# Mutating a minibinder against acetolactate synthase

The target is acetolactate synthase from Rhodobacterales.

Target sequence: MTIRLSALALLLPGLGVSASAGLSPALAEDLAVPSGQPVRFLERLTDRPATGPTARFRFVAPDLAAMLDRLGYAQVEADLSYLCESYALPRLGEPRPSLVVISLSAEPTEFADPAPEVAQVFEAYRPVETGCEWEAF

Starting binder sequence: MKKLALEFLEYMKKKIEEIEKKGYKLMAKTLMNIYNYNADRINKILSKDELDEEAIKEIKKLMGKIYFAYYSNFKLPPNKKFIDFLKQ

Predicted complex (target, then binder):
């Protein structure tokens, strides 16, 4: 239990709020995407579904429903592809995942929560040397 | 090929309409937006006199986008005919 977590320490859930509170602003800056809608990073997850190791980058886009109504999916799809190439690819470590899934949701949601009252869109990409190629199958 | 793609489009549209009937109107609207975008592109390719190998690969990719959008929300049970076609 404890706490002696010097810099080398593993921080446990019980005090997970600790030191980070003072520096969090730098972690949630708005991201520039082609549509101009506001987007901010929510969380990154990894899992291993049957299709192989998958990195999931989840973002909040409060205007998503309005963007879909006004501009249609083509513009939103361009935002998802851009986030894969500009945000996710530089942050992939070793070993490289088989797939990258990018998601936008109008509100923060828990991972795997159906949240049918929240607008959400997802796209799956295979990371390649030159970018992200759409491939879910 | 053309017949299979048209059957797929009808199948997926029906599945999205079932979501709306269950009361998930925002989700169904979002899925229909994605469906229409990709289905219009599929139909444009299918309107050509001949479909070469690159056109067929593009149709499979666009069908996959529709299927993935639905699956991401509902874990759609596999339809073996369509999954086998999408994979090759």
């Amino acid at each position: 239990m404890t706490i002696r977590l010097s810099a080398l320490a593993l921080l446990l859930p019980g005090l997970g709020v600790s030191a980070s509170a003072g520096l969090s602003p730098a972690l949630a800056e708005d991201l520039a995407v082609p549509s101009g809608q506001p987007v901010r990073f929510l969380e990154r997850l990894t899992d291993r579904p049957a299709t192989g190791p998958t990195a999931r980058f989840r973002f909040v886009a409060p205007d998503l429903a309005a963007m879909l109504d006004r501009l249609g999916y083509a513009q939103v799809e361009a935002d998802l592809s851009y986030l894969c190439e500009s945000y996710a690819l530089p942050r992939l470590g070793e070993p490289r995942p088989s797939l990258v899934v990018i998601s936008l949701s109008a509100e923060p949601t828990e991972f795997a929560d159906p949240a049918p009252e929240v607008a959400q869109v997802f796209e799956a990409y295979r990371p390649v040397e030159t970018g992200c190629e759409w491939e879910a199958f | 090929m053309k017949k299979l793609a048209l059957e797929f489009l009808e199948y997926m549209k029906k599945k999205i309409e079932e979501i709306e009937k269950k009361g998930y109107k925002l989700m169904a609207k979002t899925l229909m937006n994605i469906y229409n975008y990709n289905a219009d592109r599929i139909n444009k390719i299918l309107s050509k006199d001949e479909l070469d190998e690159e056109a067929i690969k593009e149709i499979k990719k666009l069908m996959g986008k529709i299927y993935f959008a639905y699956y991401s929300n509902f874990k759609l049970p596999p339809n073996k005919k369509f999954i086998d076609f999408l994979k090759q």

All structures and binding outcomes here are computed predictions, and none has been measured in an experiment.

1. With the starting design as the reference, what does the mutation S72L in the binder's third helix do? Computed binding goes down sharply. The small serine rests against the target's F122, whereas the leucine variant cannot be placed on the target with confidence. Leucine might seem a natural partner for an aromatic ring, but its forked shape may fit this spot poorly. The starting design remains the reference.

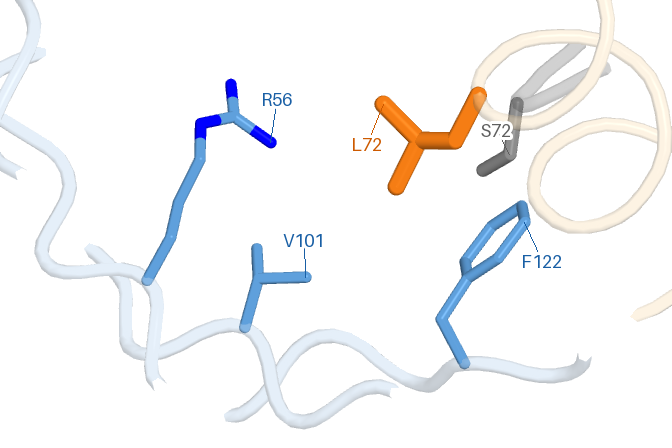
Binder mutation S72L, with the old side chain in gray, the new one in orange and target residues R56, V101 and F122 in blue. Dashes in these pictures mark polar contacts in a single prediction; the text goes by what most predictions agree on, which may be fewer bonds.

2. How does Y37K, in the second helix, fare? It brings a large predicted loss. The binder's tyrosine lies against Y73 and A74 on a target helix, and with lysine no reliable complex emerges. A flexible, charged chain is probably a poor substitute for a flat ring on this surface, and the mutation is dropped.

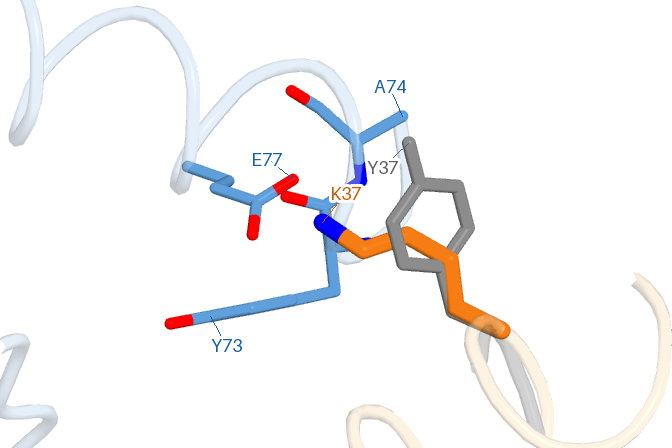
Y37K laid onto the earlier design's pose, beside target residues Y73, A74 and E77.

3. What follows from L26I, which exchanges one isomer for another in the second helix? Predicted binding is stronger. Leucine touches V118 and A119 in a target loop, and isoleucine keeps both while also reaching E117. Moving the branch closer to the backbone seems to suit the contour of this loop without sacrificing any nonpolar character. The L26I design becomes the reference.

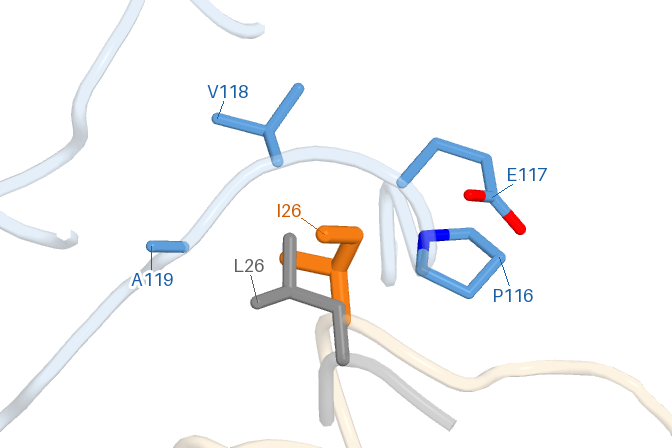
L26I beside target residues P116, E117, V118 and A119.

4. Where does Y24F+L86Y, changing a binder loop and the fourth helix, leave the design? It comes out behind in the prediction. Position 24 still meets the target's P116 and position 86 still meets its F137, so the contacts do not explain the loss. Either the missing hydroxyl at 24 or the larger ring at 86 could be responsible, and neither mutation is kept.

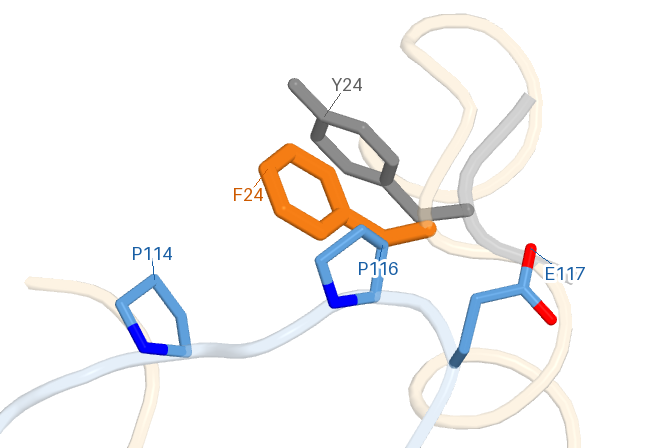
Y24F with target residues P114, P116 and E117.

5. Does it matter if Y67F removes a hydroxyl from the third helix? Computed binding is essentially unchanged. Both rings lean on the target's F137, which suggests that the ring makes this contact and the hydroxyl adds little. The reference keeps Y67.

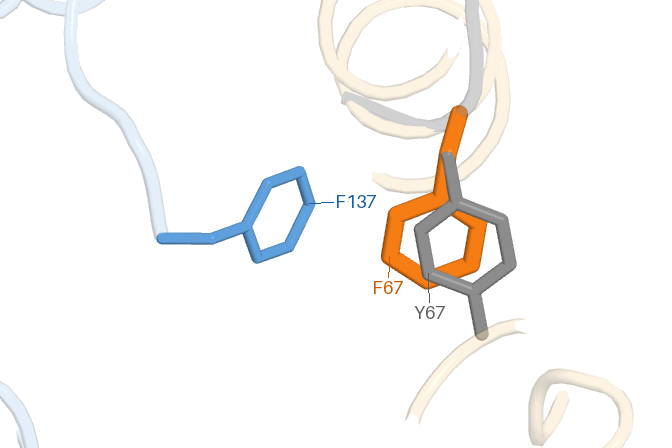
Y67F next to the target's F137.

6. What is the effect of I26V+I34W, both in the second helix? The modelled interaction gets much weaker. In the reference, I26 covers the target's E117, V118 and A119, while I34 sits against its Y73 and V121. The variant has no dependable bound structure. Valine may leave a gap or tryptophan may crowd the interface, but this trial cannot separate the two, and both are discarded.

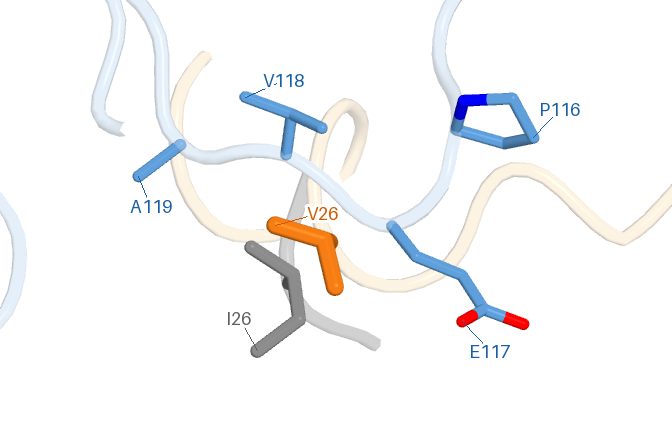
I26V alongside target residues P116, E117, V118 and A119.

7. How does the design respond to K65Y+S72I in the third helix? Predicted binding is far weaker, and the binder's placement becomes uncertain. In the reference, K65 forms a salt bridge with the target's E77 and lies along W134, while S72 touches the target's F122. Tyrosine cannot supply the positive charge, and isoleucine puts another branched side chain at 72. Either could account for the loss, and the reference stands.

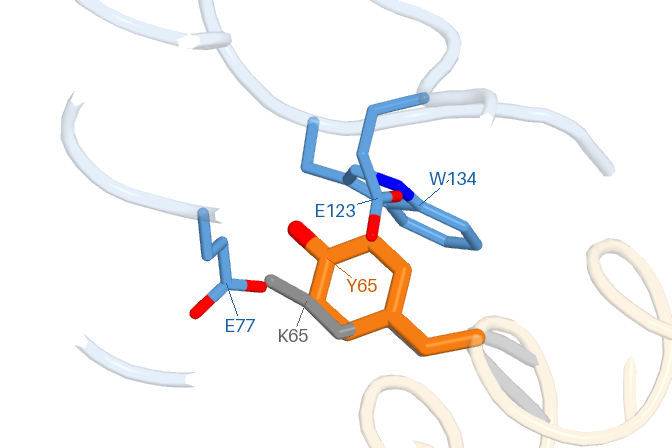
K65Y laid onto the earlier design's pose, with target residues E77, E123 and W134.

8. What happens when I26N puts an amide in the second helix? Computed binding goes down steeply. Asparagine touches the target's E117 and forms a hydrogen bond to its backbone, but gives up isoleucine's contacts with V118 and A119. The new bond apparently cannot make up for leaving those nonpolar side chains uncovered, so I26 stays.

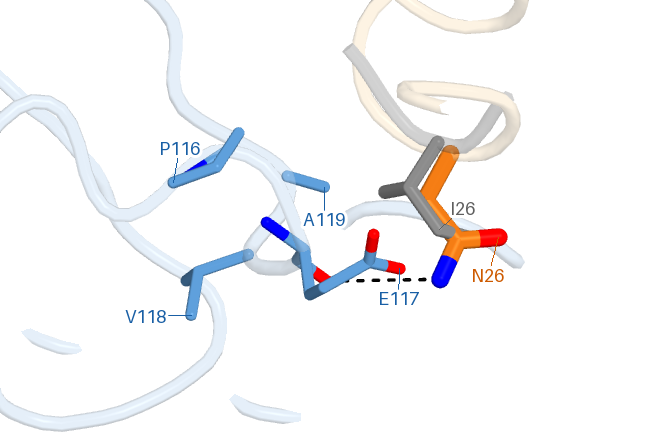
I26N near target residues P116, E117, V118 and A119.

9. What about the opposite exchange, N33I, farther along the same helix? The result is a predicted gain. In the starting design N33 forms hydrogen bonds to the target backbone at L68 and Y73, but in the current reference it only rests against L68. Isoleucine has that same partner and probably offers it a better, nonpolar surface. N33I joins L26I in the reference.

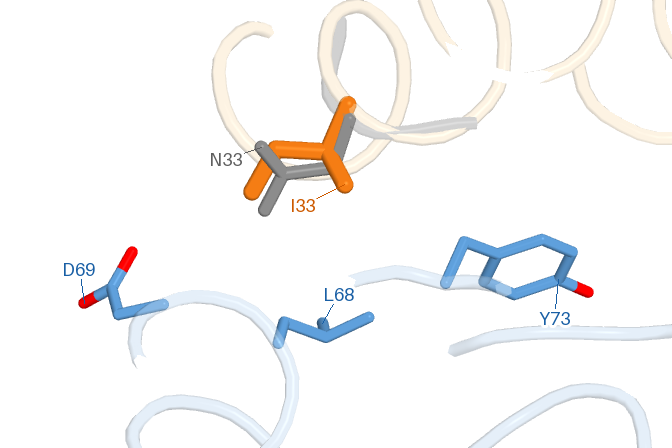
N33I with target residues L68, D69 and Y73.

10. How does Y37D+F68L, spanning the second and third helices, compare with the reference? It comes out far behind in the prediction. Aspartate keeps the target's Y73, loses A74 and brings a negative charge close to the negative E77. The binder's F68 reaches target residues V101, F122, E123, A124, W134, A136 and F137, of which leucine retains only F122.
Elsewhere, binder M27 gains a contact with target A119, and binder T30 with target L68. However, the binder loses I26's contact with V118, M27's backbone hydrogen bond with P116 and R41's salt bridge with E77. Charge repulsion and reduced packing are both plausible causes, and neither mutation is carried forward.

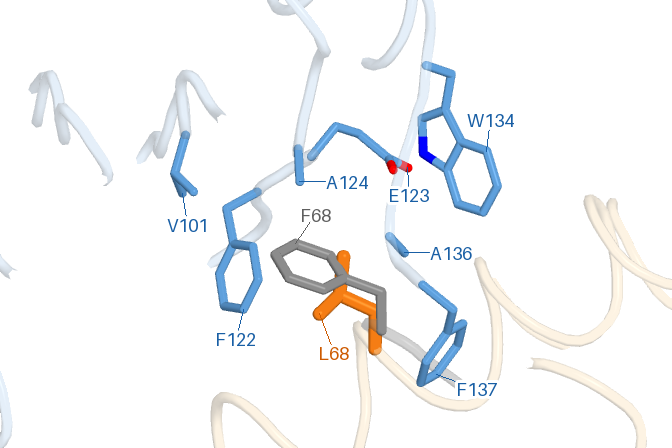
F68L among target residues V101, F122, E123, A124, W134, A136 and F137.

11. What comes of placing amides in the third helix with K65Q+F68N? There is a large predicted loss. Glutamine touches the target's Y73 and W134 but lacks lysine's salt bridge to E77, and the binder's R41 loses its bridge to E77 too. Asparagine forms hydrogen bonds to the target's E123 and to the backbone of E135 and F137, yet keeps phenylalanine's packing only at A136 and F137.
Binder Y37 also picks up target G72, while binder Y71 and K87 reach target F137. These additions apparently fail to replace the lost charge pairing and aromatic packing, though each mutation's share is unknown. The reference is unchanged.

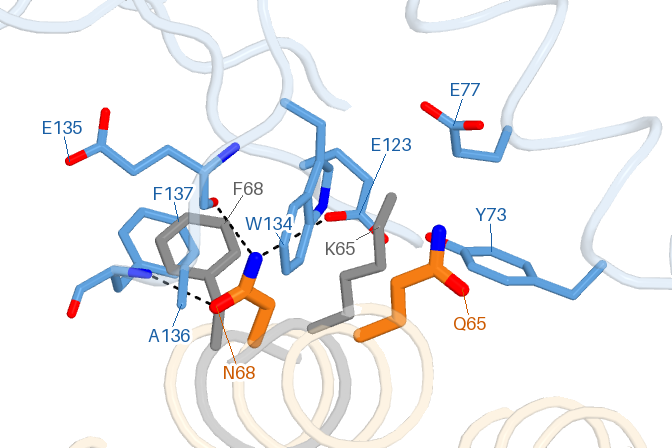
K65Q+F68N with target residues including Y73, E77, E123, W134, E135 and F137.

12. Which way does Y37N+G64Y, in the second and third helices, move the prediction? The modelled interaction gets far weaker, with no trustworthy arrangement of the two proteins. Asparagine removes the ring that lies on the target's Y73 and A74. The binder's G64 only grazes the target's W134 and F137, but that need not mean there is room for tyrosine. Either change could be the cause, and both are set aside.

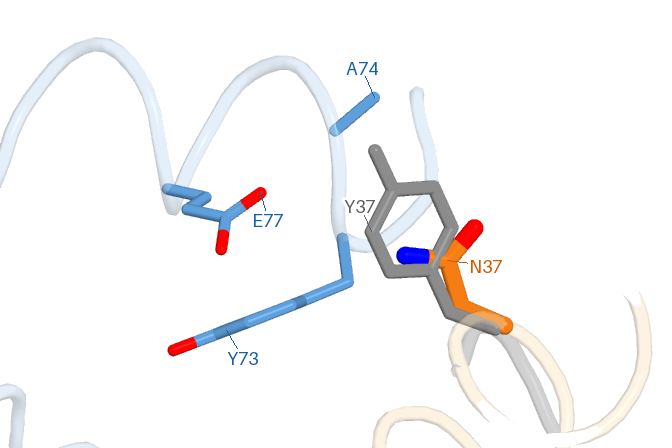
Y37N laid onto the earlier design's pose, near target residues Y73, A74 and E77.

13. What does Y24E do by adding a negative charge to a binder loop? Predicted binding stays about level. Glutamate rests on the target's P116, as tyrosine does, so this contact does not seem to require a ring. The reference retains Y24.

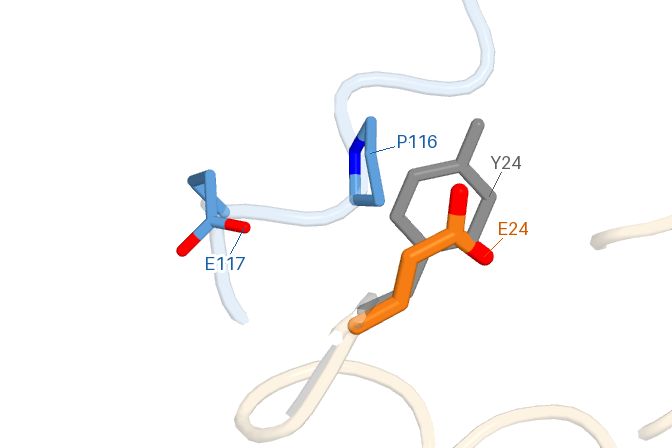
Y24E beside target residues P116 and E117.

14. How does Y37H+I83L, in the second and fourth helices, turn out? Computed binding goes up. Histidine preserves tyrosine's contacts with the target's Y73 and A74 and adds a hydrogen bond to E77, as a ring bearing an NH group can. The binder's I83 has no consistent target partner, whereas leucine reaches F137. Either new contact may contribute, and both mutations enter the reference.

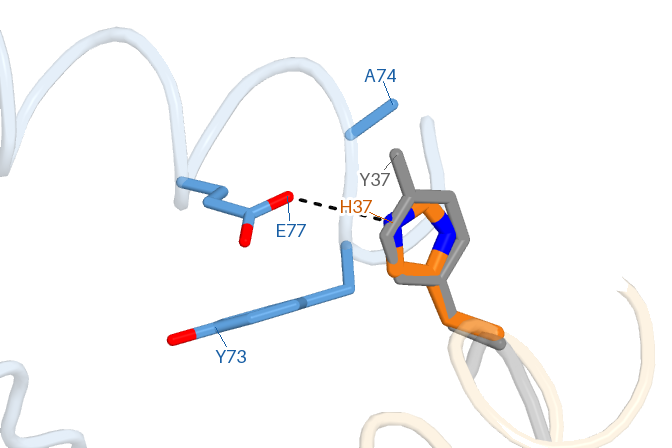
Y37H with target residues Y73, A74 and E77.

15. What results from I26M+F68I, which keeps both positions hydrophobic? Predicted binding is much weaker. Methionine holds the target's E117, V118 and A119 and adds A65. Isoleucine at 68 keeps the target's F122, W134, A136 and F137 but loses the strand residues V101, E123 and A124. Binder K65 gains a salt bridge with target E123, while binder K75 leaves target A112. Poorer filling at 68 seems the likelier cause, although it is not tested alone. Both mutations are dropped.

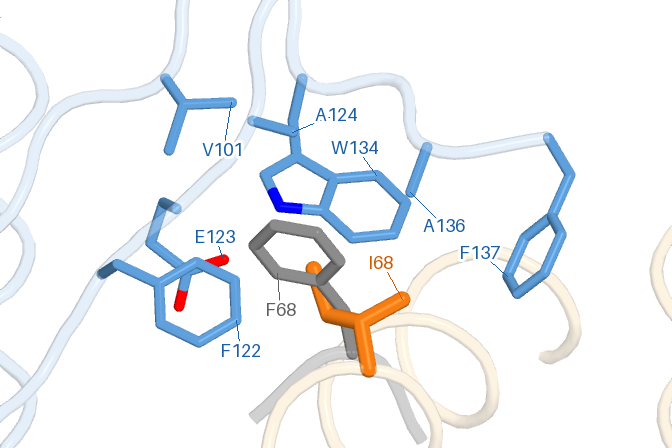
F68I among target residues V101, F122, E123, A124, W134, A136 and F137.

16. What do the neighboring mutations S72M+N73S do in the third helix? The design roughly ties with the reference in the prediction. Methionine touches the target's F122 as S72 does, while the new serine at 73 trades asparagine's contact with F122 for a faint brush with F122 and P114. Binder I33 gains target Y73, and binder K75 loses target A112. Position 72 can therefore hold a larger residue, perhaps because methionine is unbranched and flexible, or because its smaller neighbor makes room. The pair is not adopted.

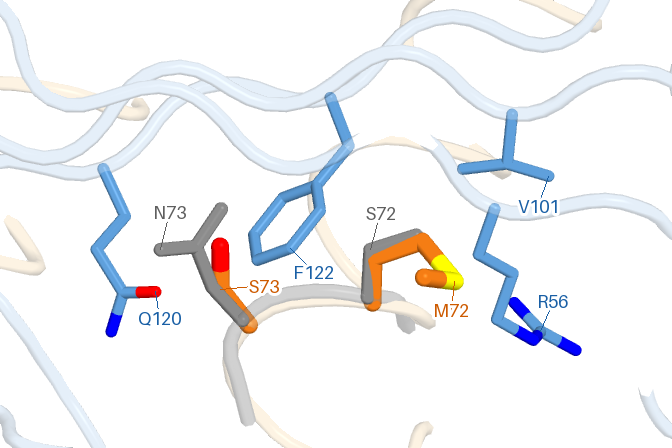
S72M+N73S with target residues R56, V101, Q120 and F122.

The best design overall comes from trial 14 and carries L26I+N33I+Y37H+I83L. Its predicted binding is far stronger than that of the starting design, and its interface is modelled with confidence.

Final binder sequence: MKKLALEFLEYMKKKIEEIEKKGYKIMAKTLMIIYNHNADRINKILSKDELDEEAIKEIKKLMGKIYFAYYSNFKLPPNKKFLDFLKQ

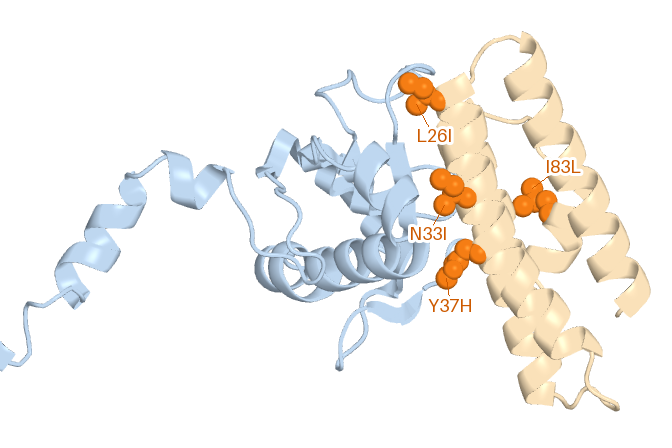
The whole final complex, with the target in pale blue, the binder in pale orange and the side chains of L26I+N33I+Y37H+I83L as orange spheres.

The predictions favor a binder that covers the target's nonpolar surfaces with closely fitting side chains. Binder F68 has the broadest reach, spanning the target's strands and its A136 and F137. Every variant that replaces it falls far behind, though always with a second mutation present. Binder Y67, L83 and L86 also gather around target F137, and phenylalanine serves about as well at 67.

Along the binder's second helix, the predictions favor isoleucine at 26 against the target's E117 to A119 loop, isoleucine at 33 against its L68, and keeping I34 against its Y73. Position 37 appears to need a ring, and histidine there also joins binder R41 and K65 in engaging the target's E77.

Binder position 24 tolerates glutamate, and 72 accepts serine or, alongside N73S, methionine. Single mutations argue against asparagine at 26, lysine at 37 and leucine at 72. With less certainty, paired mutations argue against a negative charge at 37, bulky rings at 34 or 64, removing the positive charge at 65, and trading the ring at 68 for a smaller side chain, even one that adds hydrogen bonds.